Fitting a nanobody to a polar site on an S4 domain protein

A surface of glutamates, threonines, amides and exposed backbone is comfortable in water. A binder that covers it must make up for the displaced water with well-aimed hydrogen bonds and a close fit. That is the problem posed by this site on an S4 domain protein from Eubacteriales.

The target sequence is: MKEVKRVFIDTDFIKLDNLLKLGGIVQTGGQAKVMIQNGEVTLNGYTCEMRNKKIKNGDKVETPNHIIEVYYK

The starting binder is a nanobody of 114 residues: QVQLVESGGGLVQAEGSLRLSCLVSGDLFSRRSVGWYRQAPGKQREFVARIGSSGNTYYADSVRGRFTISKDNSKKTLYLQMGSLQPEDTAVYYCRLAGHDQYWGQGTQVTVSS

The two are predicted to dock like this:
């Protein structure tokens, strides 16, 4: 059963690589880049290979070990 | 229940052409990045090409300009058109469906003779 992390943002969006760092999935932007560009991340069920993809309220990001749900404050 | 089945491999002369196919079962095909990797004897598996769910394509430098990746969502089939083949392209070619829960095919042999 994957760990679910809920992330609350007070901006219009968060970039995917920053979301992975903020959620503690990776420690560095370089680690985020590798995971994303290797196709290991899905956004709302679609593979997302763009590290700068804008993630918004209600988006569901999934990695091998985590589910990240993003909400506006 | 996702299975990937490659076909179309075989023996071909240098400078020849070959088209690989990969049939993907299940409902994920249109939503995932799908691609080709290859492994020659004694070498690590390497990236060849991929196509994303939006249709964007990416190629390894060694195949750019010679190979063309494409897909047909209605047939759940990924293709690799290989042109100007060289002996160095000899390898087992594997189909991959990307994602947090990625899947691989069993591979198809391509052998390029001089």
């Amino acid at each position: 059963m994957k760990e679910v992390k809920r992330v609350f943002i007070d901006t219009d969006f968060i970039k995917l690589d920053n979301l992975l760092k903020l959620g503690g999935i990776v420690q560095t932007g370089g680690q985020a880049k590798v995971m994303i560009q290797n196709g290991e991340v899905t956004l709302n069920g679609y593979t997302c290979e763009m590290r700068n993809k804008k993630i918004k309220n209600g988006d569901k990001v999934e990695t091998p070990n985590h589910i990240i749900e993003v909400y506006y404050k | 229940q996702v299975q990937l089945v490659e076909s179309g491999g075989g023996l071909v002369q240098a400078e020849g052409s070959l088209r690989l196919s990969c049939l993907v079962s299940g409902d994920l095909f249109s939503r995932r990045s799908v691609g080709w990797y290859r492994q020659a004897p004694g070498k690590q598996r390497e990236f060849v090409a991929r196509i994303g769910s939006s249709g964007n394509t990416y190629y390894a430098d060694s195949v750019r300009g010679r190979f063309t990746i494409s897909k047909d969502n209605s047939k759940k089939t990924l293709y690799l058109q290989m042109g100007s083949l060289q002996p160095e392209d000899t390898a087992v070619y594997y189909c991959r469906l990307a994602g947090h829960d990625q899947y691989w095919g069993q591979g198809t042999q391509v052998t390029v003779s001089s």

All structures and binding outcomes here come from computation, and none is measured. Residues are numbered sequentially along each chain, without an antibody numbering scheme.

At the start, all three binding loops reach the target. In CDR1, Arg31, Arg32 and Ser33 meet the target between Thr42 and Glu49. In CDR2, Arg50 forms a salt bridge with target Glu49. In CDR3, Arg96, Ala98 and Gly99 meet target Asn38 and Gly39, while His100 lies against target Thr42 and Glu62 to Pro64. Each variant is built on and compared with the best design so far, called the working design.

The first variant carries G99K in CDR3, and its predicted affinity falls far below that of the working design. Gly99 makes a hydrogen bond from its backbone to that of target Gly39, whereas the lysine variant has no reliable placement on the target. Glycine allows close approach and unusual backbone angles, and a long side chain may interfere with either.

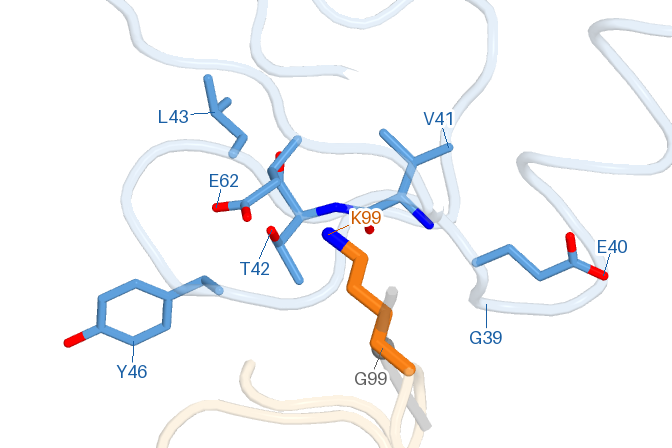
G99K, laid onto the earlier design's pose, with the old side chain gray, the new one orange and target residues including Gly39, Glu40 and Thr42 blue. The close-ups each come from a single predicted structure, whose polar contacts are dashed; the text goes by what most predictions agree on, which may be fewer bonds.

Once H100L is introduced in CDR3, the modelled interaction weakens sharply. His100 hydrogen bonds to target Thr42 and Glu62 and rests against both, as well as Thr63 and Pro64. With leucine, the binding geometry becomes uncertain. Its branched side chain may give up the polar contacts without offering a shape that compensates.

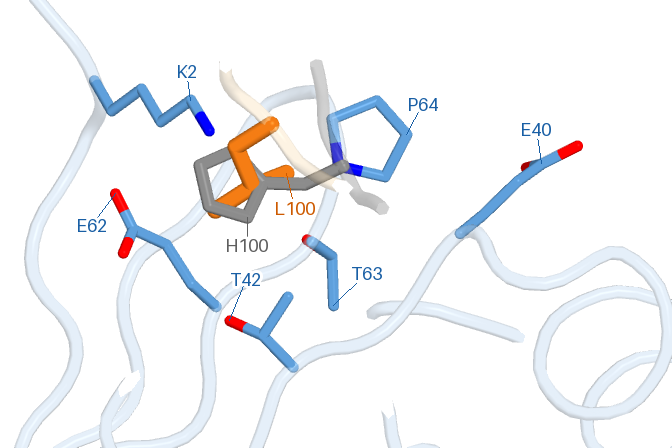
H100L beside target Thr42, Glu62, Thr63 and Pro64.

H100P renders the binder more potent in its predicted binding. Proline keeps the packing against target Thr42, Glu62, Thr63 and Pro64 and extends it to Glu40. The histidine's hydrogen bonds disappear, as does the one from binder Arg32 to the backbone of target Gly45, so these bonds are not indispensable. Proline's compact ring probably fits the patch well, and by restricting the backbone it may hold CDR3 in a suitable shape. H100P joins the working design.

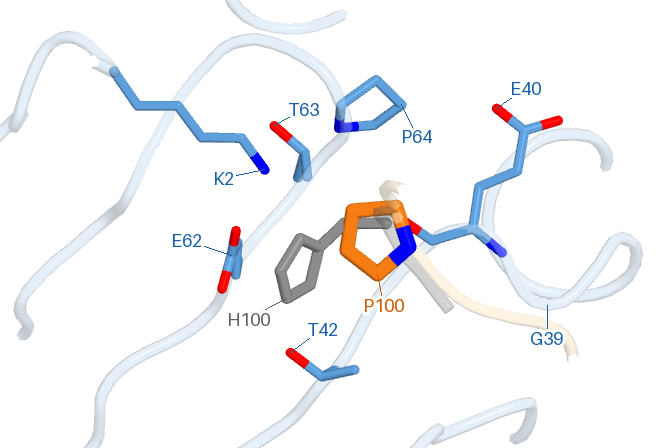
H100P among target Glu40, Thr42, Glu62, Thr63 and Pro64.

For predicted binding, R32I in CDR1 is strongly detrimental. Arg32 lies against target Thr42 in the working design, and no dependable complex emerges with isoleucine. Arginine offers a long, flexible stem as well as a charge, and a shorter side chain that branches near the backbone may lack the necessary reach.

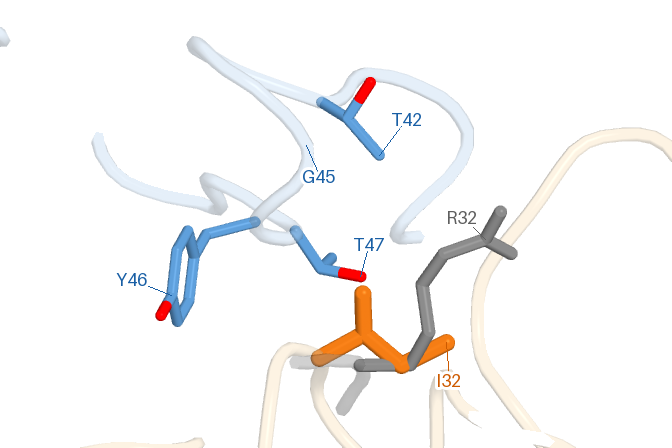
R32I, superimposed on the earlier design's pose, near target Thr42, Gly45, Tyr46 and Thr47.

Carrying S33Q in CDR1, the modelled complex appears more stable than that of the working design. Like serine, glutamine packs against target Thr47 and hydrogen bonds to it through its own backbone. It gives up serine's bond to target Glu49 and instead reaches the backbone of target Gln37, which suggests that the longer amide supplies a useful anchor.

The surroundings shift too. Binder Arg32 gains contact with target Thr47, binder Arg50 loses its salt bridge to target Glu49, and binder Pro100 no longer rests on target Pro64. Binder Asp101 also comes close to the similarly charged target Glu62. The balance is favorable despite these apparent costs, and S33Q is carried forward with H100P.

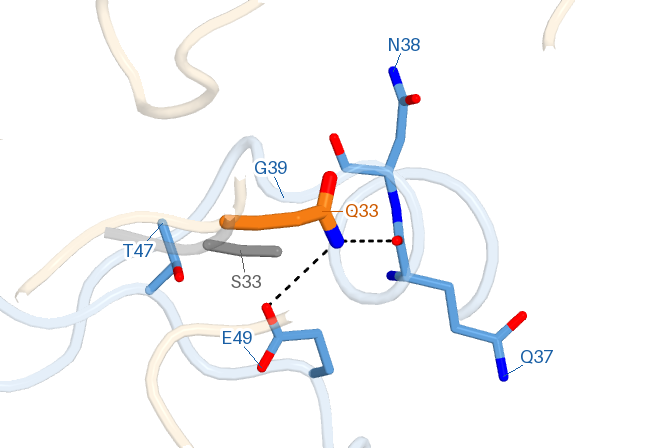
S33Q with target Gln37, Thr47 and Glu49.

The variant with Q33R shows a steep drop in computed affinity. Gln33 links the target's Gln37 backbone and Thr47, while the arginine variant cannot be positioned with confidence. A positive charge might seem attractive near target Glu49, but arginine may simply be too large for this space. Gln33 stays.

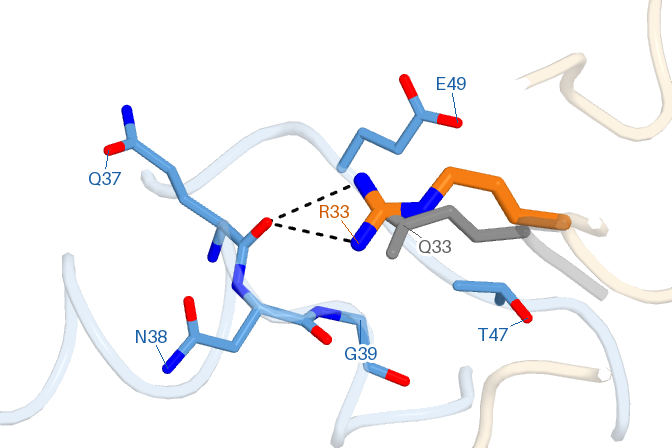
Q33R near target Gln37, Thr47 and Glu49.

Once A98S enters CDR3, the predicted interaction becomes much weaker. The methyl group of Ala98 sits against target Gly39, and serine leaves the arrangement of the complex unresolved. A hydroxyl is a small addition, but it could be costly if it is buried against the target without a hydrogen bonding partner.

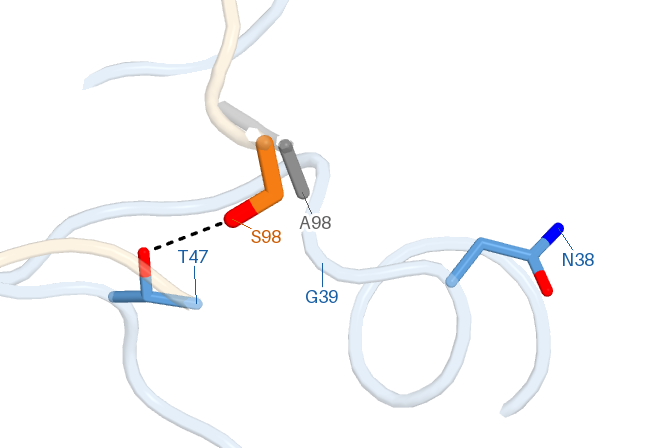
A98S beside target Asn38, Gly39 and Thr47.

S53G in CDR2 is predicted to make the binder far less potent. In the working design, Ser53 hydrogen bonds to the backbone of target Thr47, whereas glycine only grazes target Glu49. Binder Arg32 and Gln33 also lose their packing against target Thr47. The serine therefore seems to help seat the neighboring loop as well as making its own contact.

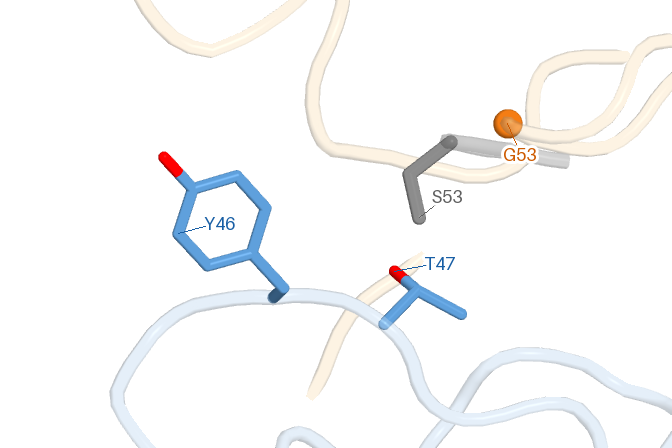
S53G next to target Tyr46 and Thr47.

For modelled binding, R31T in CDR1 is highly unfavorable. Threonine preserves both the packing against target Tyr46 and the backbone pairing with target Thr47, and it adds a hydrogen bond to the backbone of target Gly45. These contacts do not explain the loss. Arginine's length or its charge near an acidic surface may matter, and an extra hydrogen bond is no guarantee of improvement.

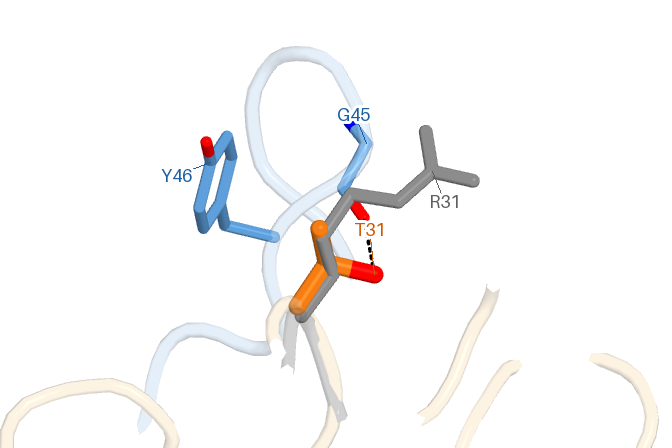
R31T beside target Gly45 and Tyr46.

With P100F, the predicted complex looks far less stable. Phenylalanine retains contact with target Thr42, Glu62 and Thr63 and trades Glu40 for Pro64. Binder Asp101 is no longer close to target Glu62, yet that apparent relief does not rescue the variant. A larger ring seems a poor substitute for proline's backbone constraint or its fit against target Glu40.

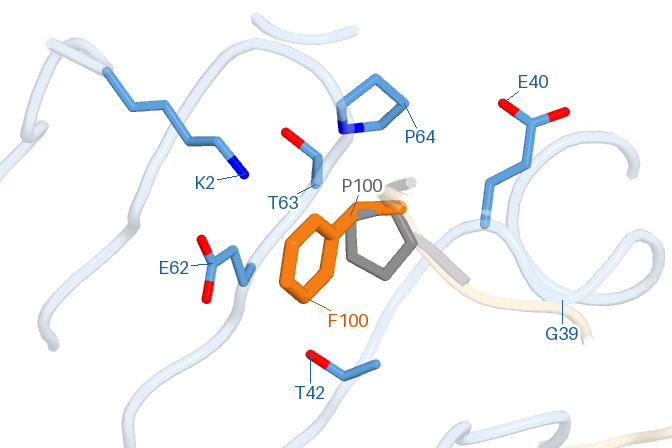
P100F among target Glu40, Thr42, Glu62, Thr63 and Pro64.

The variant bearing R50Y in CDR2 has much lower predicted affinity than the working design. Although Arg50 has lost its original salt bridge, it now hydrogen bonds to the backbone of target Gln37. Tyrosine yields no trustworthy bound structure, perhaps because its rigid ring cannot place a donor where the flexible arginine does.

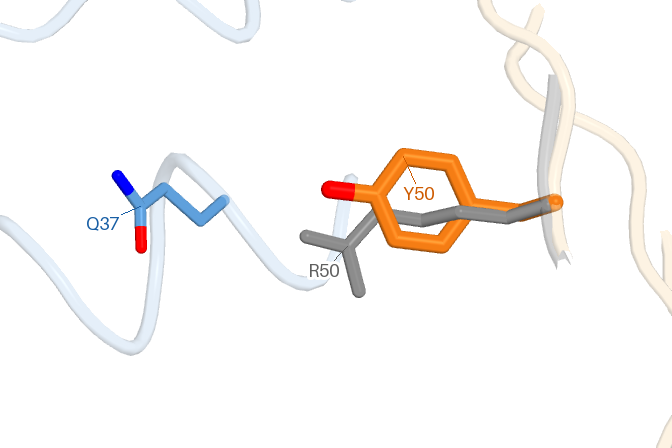
R50Y, laid onto the earlier design's pose, with target Gln37.

When G52D is introduced in CDR2, the computed interaction weakens greatly. Gly52 only brushes target Glu49, and aspartate puts a negative charge next to that glutamate. Binder Gln33 gains packing against the same residue, but repulsion between the carboxylates probably outweighs it. A position with little contact can still be constrained by what lies nearby.

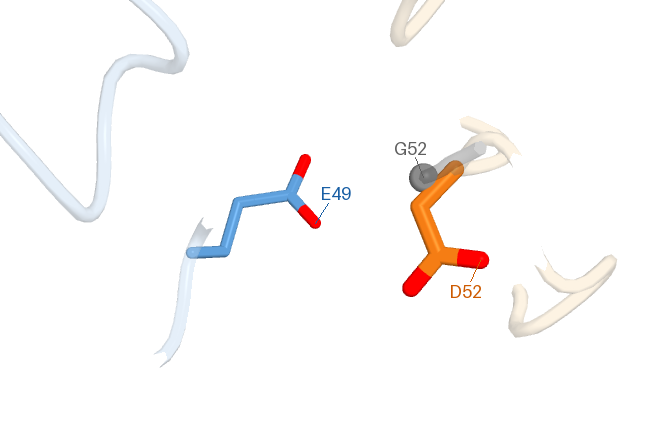
G52D beside target Glu49.

R32S leaves the binder much less potent in the prediction. Arg32 now spans target Thr42 and Thr47, while serine scarcely reaches Thr47. Binder Arg31 gains a backbone hydrogen bond to target Thr47, but binder Gln33 loses both its backbone bond and its packing there. Together with R32I, this suggests that a long side chain at position 32 helps keep CDR1 aligned.

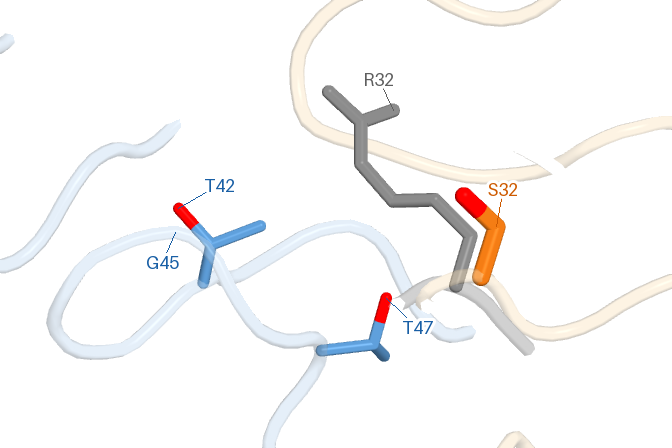
R32S near target Thr42, Gly45 and Thr47.

For expected binding, P100R is severely detrimental. Proline's fit against target Glu40, Thr42, Glu62 and Thr63 gives way to a complex too uncertain to interpret. The glutamates make a positive residue look reasonable, but shape and loop conformation appear to matter more here than complementary charge.

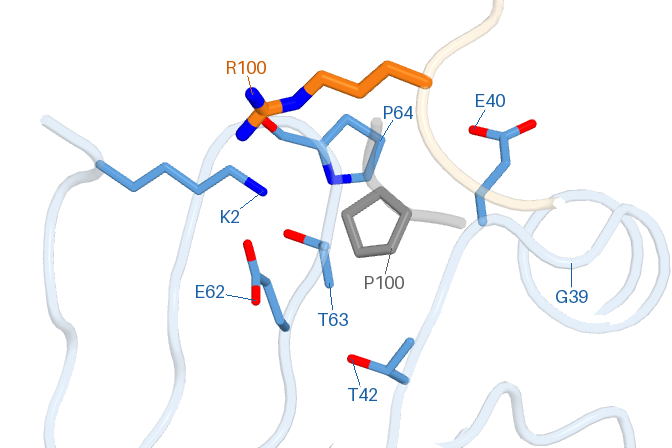
P100R, superimposed on the earlier design's pose, among target Glu40, Thr42, Glu62 and Thr63.

Carrying S30Y in CDR1, the computed complex appears much less stable. Ser30 has no consistent contact with the target, and tyrosine makes only a glancing one with target Tyr46. Binder Arg31 gains packing against target Gly45, while binder Gln33 loses its bond to the backbone of target Gln37. The bulky ring may shift the loop, sacrificing an anchor for marginal contact at the edge.

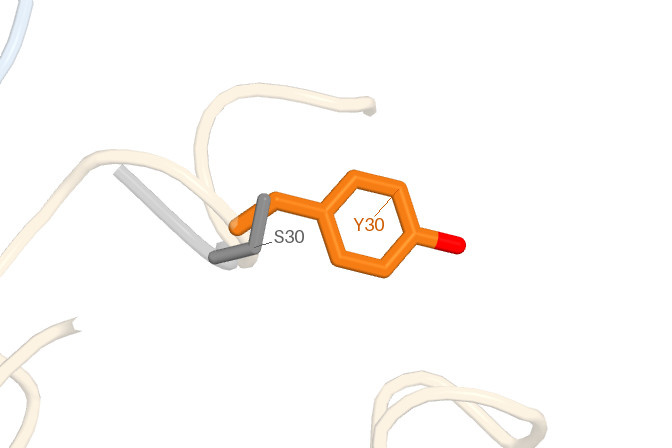
S30Y, with no target residue close enough to be drawn.

In the R31V variant, predicted affinity decreases sharply. Arg31 lies against target Tyr46 and pairs its backbone with that of target Thr47, but valine gives no clear binding mode. Valine and threonine are both short, neutral and branched near the backbone, so their results point to a preference for arginine's reach or charge without separating the two.

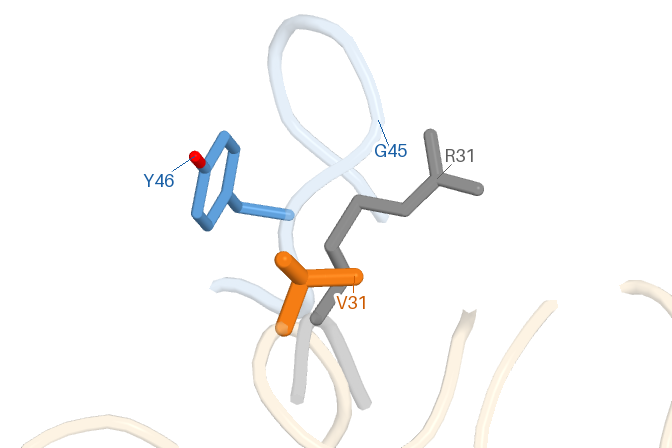
R31V next to target Gly45 and Tyr46.

Once R96Y is made in CDR3, the modelled interaction is far weaker. Arg96 hydrogen bonds to the backbone of target Asn38, and the tyrosine variant finds no convincing position. Arginine's guanidinium is a good donor to a backbone carbonyl, and a hydroxyl on a stiff ring may not reproduce its geometry.

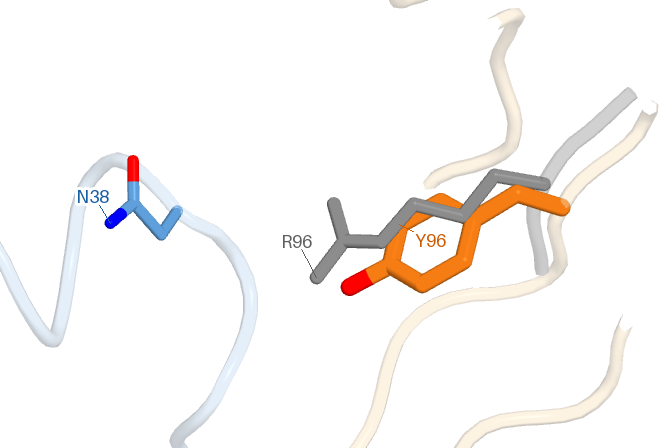
R96Y beside target Asn38.

R96N renders the binder far less potent by prediction. The placement is again uncertain, so no replacement for the bond to target Asn38 can be identified. Asparagine can donate hydrogen bonds, as tyrosine can, which suggests that this position also needs arginine's length or positive charge.

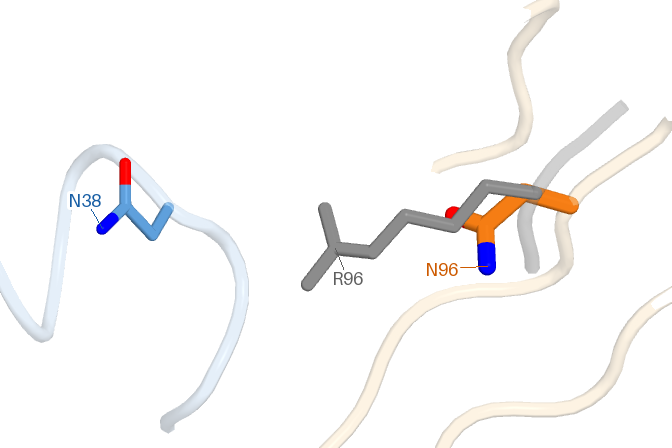
R96N beside target Asn38.

For predicted binding, P100V is very unfavorable. Valine still meets target Glu62 and Thr63 but loses Glu40 and Thr42. As with phenylalanine, binder Asp101 no longer sits close to target Glu62, and again this is not enough. Being small and nonpolar seems insufficient, which supports a specific role for the proline ring.

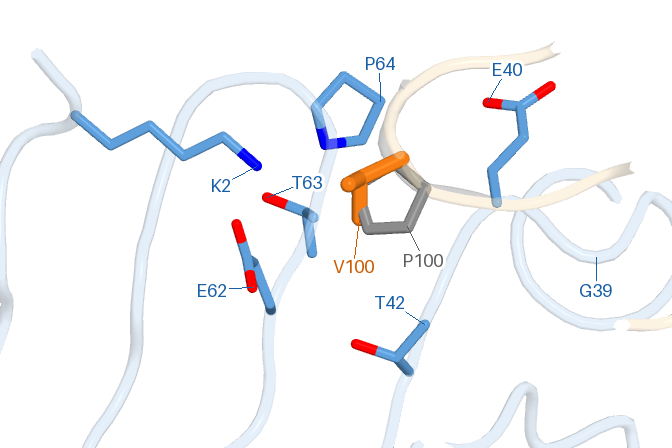
P100V among target Glu40, Thr42, Glu62 and Thr63.

The best design overall carries S33Q and H100P. It is predicted to bind far better than the starting nanobody, and its interface is modelled with confidence.

Its sequence is: QVQLVESGGGLVQAEGSLRLSCLVSGDLFSRRQVGWYRQAPGKQREFVARIGSSGNTYYADSVRGRFTISKDNSKKTLYLQMGSLQPEDTAVYYCRLAGPDQYWGQGTQVTVSS

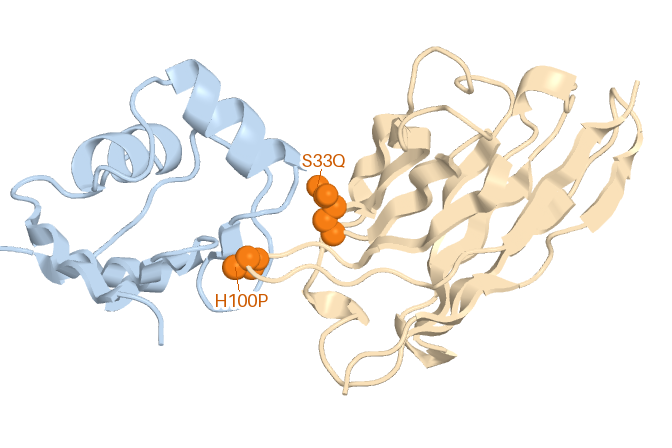
The whole final complex, with the target pale blue, the binder pale orange and the changed side chains, Gln33 and Pro100, as orange spheres.

The predictions favor a binder that engages this target's backbone. Binder Gln33 and Arg50 bond to the backbone of target Gln37, binder Arg96 to that of target Asn38, and binder Ser53 to that of target Thr47. The preferred side chains are a neutral amide at 33, long positive donors at 50 and 96, and a small hydroxyl at 53. Arginine is also favored at binder positions 31 and 32, the former against target Tyr46 with its backbone paired to Thr47, the latter across target Thr42 and Thr47.

Where CDR3 comes closest, the predictions favor compact residues: binder Ala98 and Gly99 at target Gly39, and binder Pro100 against target Glu40, Thr42, Glu62 and Thr63. They disfavor shortening the interface arginines or exchanging those at 50 and 96 for tyrosine, adding bulk at 30 or 99, and placing a hydroxyl at 98 or an acid at 52. They also give no support to adding positive charge at 33, 99 or 100 merely because the site is acidic.